# A Nanobody at the Surface of a DUF2218 Domain

The target is a DUF2218 domain-containing protein from Corynebacterium, and the binder is a nanobody. Residues are numbered sequentially along each chain shown.

Target sequence: MTTESTAHVITDRPGRYGKQLTSHLGRRLQSSWDAEAEHGQITFGGEEFSGGLVGEVTLTAAEGTLLLELTTEEQHVEQIESVVGRHLVGFGKKDELNVSFERSNGTAGTSYTAADAPGPKPREER

Starting nanobody: DVQLQASGGGSVQAGGSLRLSCVASQNVSSFNVLGWYRQVPGSQRERVALIVKGKELYAGSVEGRFTISRDNAKNSIYLQMNNLKPEDSAVYYCRATRLRIYWGQGTQVTVSS

Backbone model:
């Protein structure tokens, strides 16, 4: 069953973070970024290295916000939210980014913030 | 709430043309992203064409054959599909994004060889 999940990440630098996330995940996943539109996509194609996750993430820089749009399946939505949210709060530790997802299927989306750990959290892997 | 109504699908022979329309219940200029996706049974919905900040973005498989456009006065977006191929057969969905993702109900396009 297709499920949508959306987050609006408040930031003065939405294009920077959108490009950064797209580039980082694009090392292993199909991705693209259009600098003029400040829009990108990242495709989870069921690859073994990603745990078989399937879905699309689009990233759009808007005024004061990075818009994240996940289109996926119910069984994948939480893990894709985690991948996206975890990376963004790690990139944006100085800006104290908050990523909260709202799902179309009525279940609660996940949230990622620096407020859960007052100091910056290390990225899970270096 | 936002409602999107897609129409214009049908059956055509390869090489033919169709024009899809999508009417929004709200001003289309208020959305961050407008566009068309398509889906064949058993597959993920795939991006076909988007309008983002006035720029038209196309999937490589349709570039040069499809044109997305917007008419703010009619609260509509369109997809002009030319030189259709059997591989273009799918349900086409219009999509708009502001606070969340909004989908139209879809319109079937069938291209026979």

The structures and binding outcomes described here are all computational predictions, not laboratory measurements.

## CDR2 beside A37, H39 and the acidic residues

The first mutant carried the substitution V52S in CDR2, and by the model it was far less likely to bind than the starting design, which stayed the running best. In that design the binder's V52 packed against the target's A37 and H39. The S52 mutant gave no placement reliable enough to read contacts from. Serine is smaller and more polar than valine, so a loss of nonpolar packing is a reasonable inference.

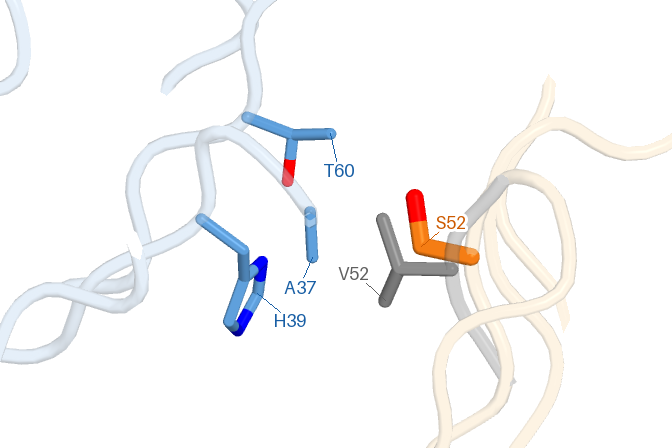
Close-up of V52S near target residues A37, H39 and T60, laid onto the earlier design's pose, with the old side chain in gray, the new one in orange and the target in blue. Only one of the repeated predictions is pictured each time, with dashes for its possible hydrogen bonds; the discussion ignores those that don't recur across predictions.

K55Q, also in CDR2, came next. Its predicted binding was reduced, and K55 was kept. The binder's lysine had formed salt bridges with D34 and E36 of the target while also packing on both and on A37. No dependable pose emerged for Q55, but glutamine is neutral and cannot form a salt bridge, which probably accounts for at least part of the loss.

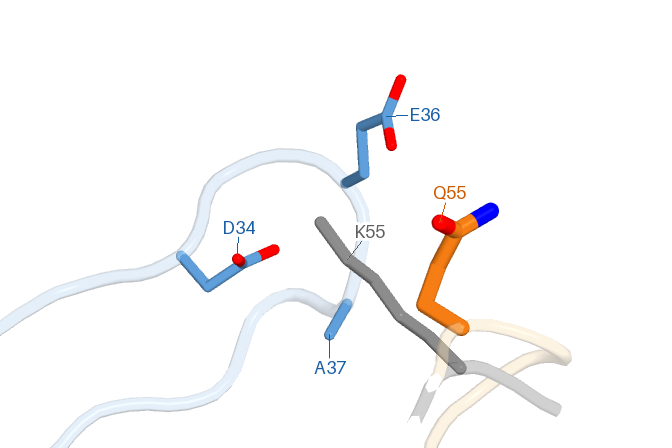
Close-up of K55Q with target residues D34, E36 and A37.

## CDR3 beside E4 and E69, and the end of CDR2

I101E placed an acid in CDR3, and the mutant was far inferior to the running best by the score. The original I101 packed on the target's E4 and E69. The modelled position of E101 was too uncertain to compare, yet the chemistry suggests a cause: a negative side chain was introduced where two target glutamates already sit, so repulsion is likely. Isoleucine remained.

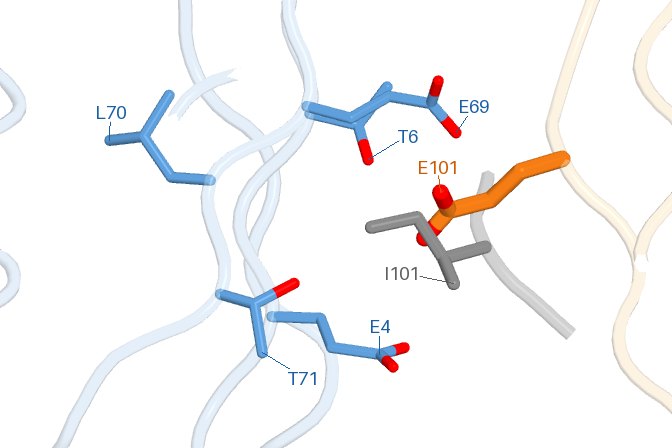
Close-up of I101E with target residues E4, T6, E69, L70 and T71.

At the end of CDR2, the substitution L57Y was predicted to diminish binding greatly, and it was not carried forward. The binder's L57 had rested against D34 and H39 of the target. With Y57 the model could not settle on a convincing arrangement, so the fate of those contacts is unknown. Tyrosine is bulkier than leucine and aromatic, and it may not fit the space that leucine filled.

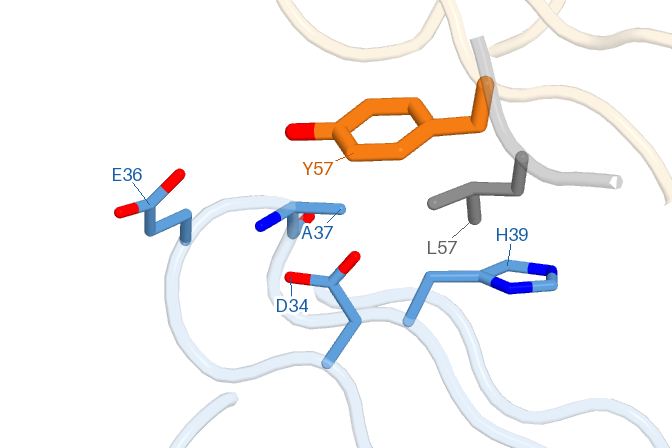
Close-up of L57Y with target residues D34, E36, A37 and H39.

R95Q returned to CDR3 and brought a predicted loss, plain but not among the largest. The running best therefore kept R95, which made a salt bridge with the target's E69 and a hydrogen bond to T71. The Q95 pose was not trustworthy enough to show what replaced them. Glutamine is polar but uncharged, so the loss of the charge pairing with E69 is the likeliest explanation.

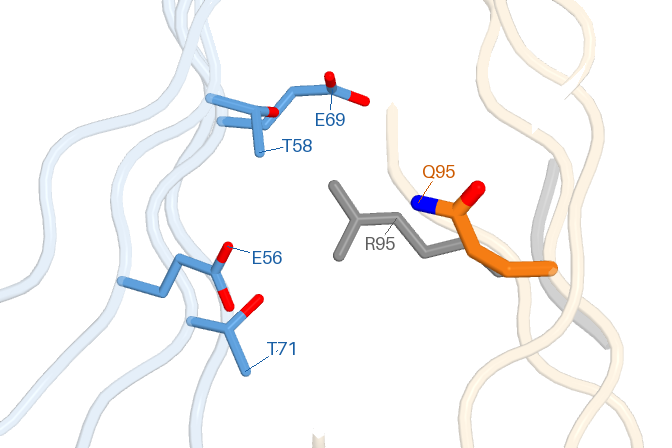
Close-up of R95Q with target residues E56, T58, E69 and T71.

## The middle of CDR2

V52G went back to the position beside A37 and H39. By the model this mutant was far less likely to bind, and V52 stayed. Glycine has no side chain beyond a hydrogen, so it cannot supply the packing that valine gave against those two target residues. That fits the result, although the mutant's own pose was too unsure to confirm it.

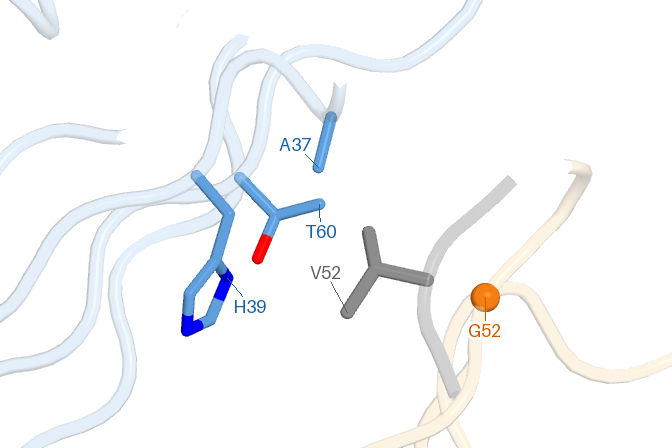
Close-up of V52G near target residues A37, H39 and T60, laid onto the earlier design's pose.

Next door, K53N was inferior to the running best by the score and was dropped. The binder's K53 had three roles: it packed on A37, formed a salt bridge with E38, and used its side chain to hydrogen-bond to the backbone of A61, all on the target. No firm model of N53 was available. Asparagine is shorter than lysine and uncharged, so it could not have kept the salt bridge with E38.

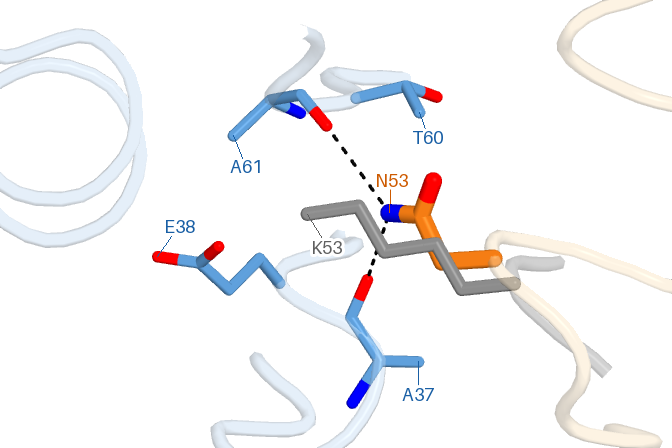
Close-up of K53N with target residues A37, E38, T60 and A61.

L50S, at the start of CDR2, was predicted to boost binding, and it became part of the running best. The original L50 packed on the target's H39, whereas S50 made no lasting contact with the target. Changes appeared around it instead. The binder's V33 now packed on H39 as well as T60, Y37 packed on the target's E56, and the side chain of Q44 hydrogen-bonded to the backbone of G55. The salt bridge between the binder's R47 and the target's E56 was lost. One inference is that the smaller serine gave its neighbors room to settle differently.

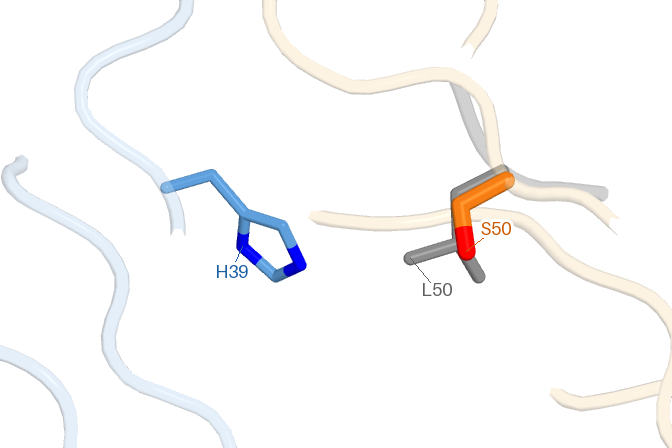
Close-up of L50S with target residue H39.

V52S was then tried on the design carrying S50. It was again far less likely to bind, by the model, and V52 was retained. Valine still packed on A37 and H39 in the running best, and the serine version again lacked a pose that could be relied on. The change at position 50 had not made the smaller, more polar side chain acceptable in the predictions.

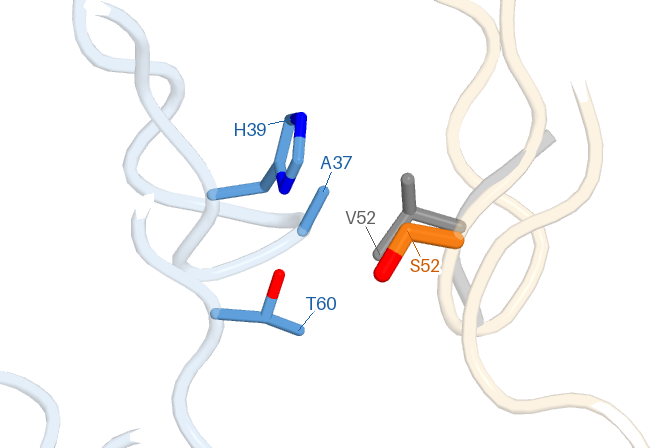
Close-up of V52S near target residues A37, H39 and T60, laid onto the earlier design's pose.

V52L tested a larger nonpolar side chain at the same place. Its predicted binding was much reduced, and the substitution was rejected. Leucine is nonpolar, as valine is, so a loss of nonpolar character cannot be the issue. Its greater size and different shape may have suited the space beside the target's A37 and H39 poorly, but the pose was too uncertain to show how.

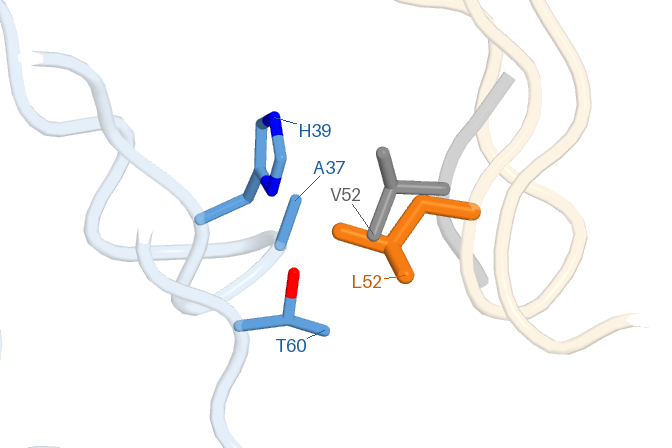
Close-up of V52L with target residues A37, H39 and T60.

## From CDR3 to CDR1

T97S, in CDR3, gave a predicted gain and joined S50 in the running best. The binder's T97 had both hydrogen-bonded to and packed on the target's E69. S97 kept the hydrogen bond but not the packing. Serine retains threonine's hydroxyl while losing a methyl group, which suggests that the polar contact mattered more here than the extra bulk. The contacts alone do not show why binding should improve.

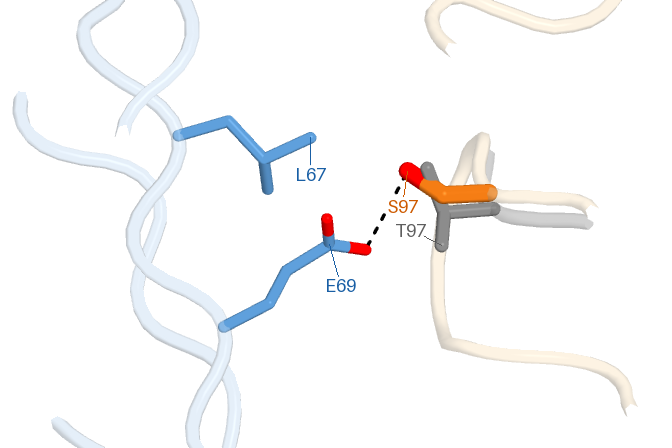
Close-up of T97S with target residues L67 and E69.

L57V trimmed the leucine at the end of CDR2, and the mutant was far inferior by the score. L57 stayed. Here the model did offer a readable pose: V57 still packed on the target's D34 but no longer on H39, and the binder's K55 stopped packing on D34. A new hydrogen bond from the binder's R47 to the target's S32 did not make up for this. Valine is shorter than leucine, which probably explains the lost reach to H39.

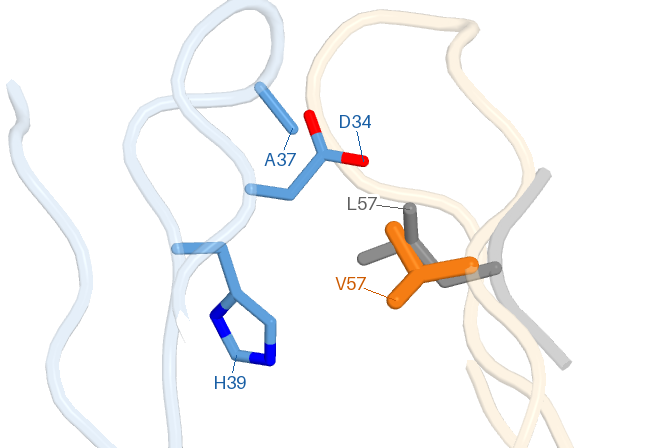
Close-up of L57V with target residues D34, A37 and H39.

V52M offered a longer, flexible nonpolar side chain beside A37 and H39. The predicted loss was large, and valine was kept. As with leucine, nonpolar character was not enough, and methionine's extra length may have been the problem. The mutant's contacts could not be judged with any confidence.

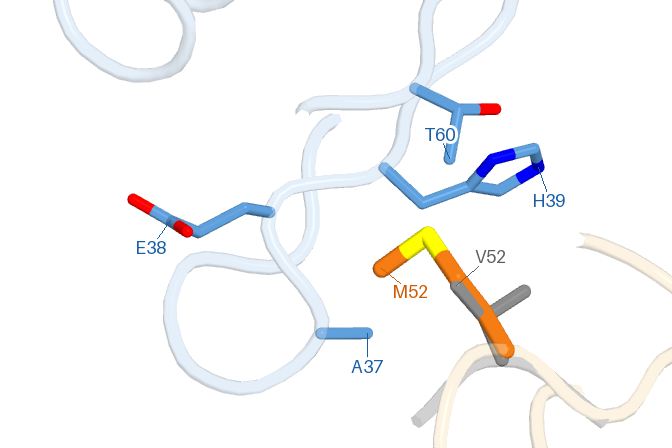
Close-up of V52M near target residues A37, E38, H39 and T60, laid onto the earlier design's pose.

V33T, in CDR1, was more likely to bind than the running best, by the model, and T33 was carried forward. The binder's V33 had packed on the target's H39 and T60; T33 made only marginal contact with either. Threonine is close to valine in size but more polar, which may suit these polar neighbors, though the weaker contacts do not themselves explain the gain.

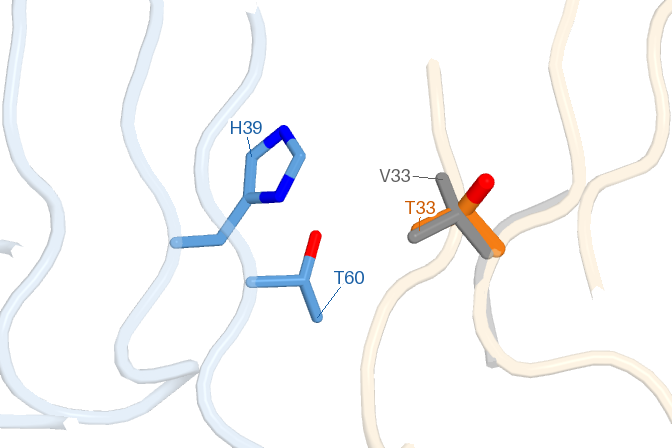
Close-up of V33T with target residues H39 and T60.

## Position 52 in CDR2 again

V52S was made once more, now on the design carrying T33, S50 and S97. Predicted binding was again reduced, though less drastically than before, and V52 remained. This time the pose could be read. S52 still packed on the target's A37 and H39, and its side chain gained a hydrogen bond to the backbone of A37. T33, K53 and K55 of the binder also gained packing, on H39, E38 and A37 respectively. Against that, the Q44 side chain lost its hydrogen bond to the backbone of F44, and K53 lost its bond to the backbone of A61. Those losses may have contributed, but the contacts do not clearly account for the result.

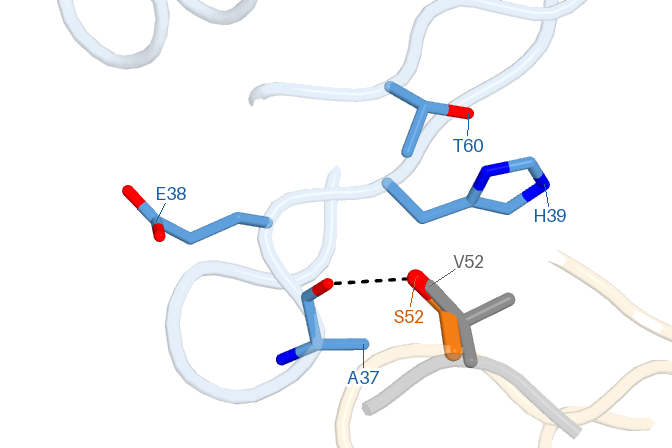
Close-up of V52S with target residues A37, E38, H39 and T60.

V52G, on the same design, was predicted to diminish binding severely, so the running best was unchanged. No credible pose was found for the mutant. Removing the side chain that packed on A37 and H39 is again the simplest explanation.

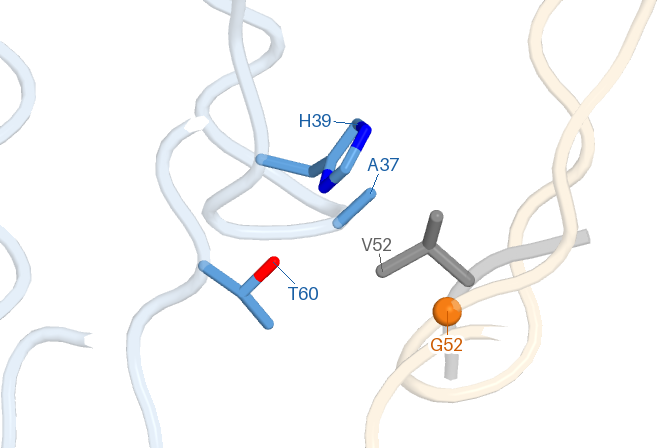
Close-up of V52G with target residues A37, H39 and T60.

The overall best design is therefore the one carrying L50S, T97S and V33T. It was far superior to the starting design by the score, with moderate confidence in its predicted interface.

Final nanobody: DVQLQASGGGSVQAGGSLRLSCVASQNVSSFNTLGWYRQVPGSQRERVASIVKGKELYAGSVEGRFTISRDNAKNSIYLQMNNLKPEDSAVYYCRASRLRIYWGQGTQVTVSS

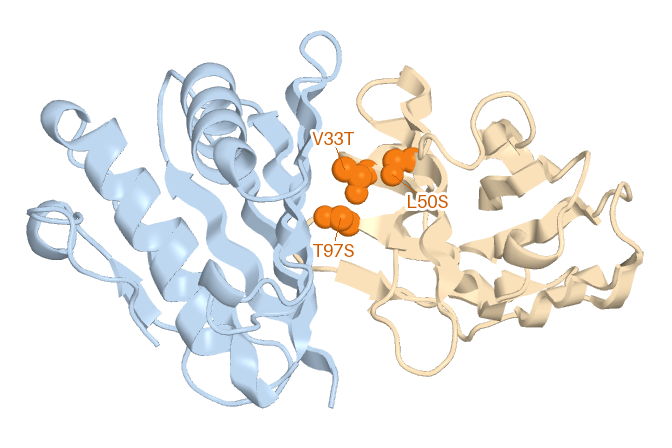
The whole final complex, with the target in pale blue, the binder in pale orange and the side chains that differ from the start as orange spheres.

## What this target wants from a binder

The predictions favor a binder that answers the target's acidic surface with positive charge. Lysines at 53 and 55 faced E38 and the pair D34 and E36, while arginine at 95 faced E69. Each neutral replacement tried there was predicted to bind less well.

Between these charges, the predictions favor nonpolar side chains of particular sizes. Position 52 held valine beside A37 and H39; serine, glycine, leucine and methionine all fared worse. Position 57 favored leucine over both shorter valine and bulkier tyrosine. At 101, isoleucine was favored over glutamate, and a negative charge beside E4 and E69 is best avoided.

Small polar side chains were favored at three positions: threonine at 33, serine at 50 and serine at 97. Each was accepted on its own step, but only one replacement was tried at each, so how far the preference extends is uncertain. Only S97 kept a clear contact, its hydrogen bond to E69. More contact did not always mean better predicted binding.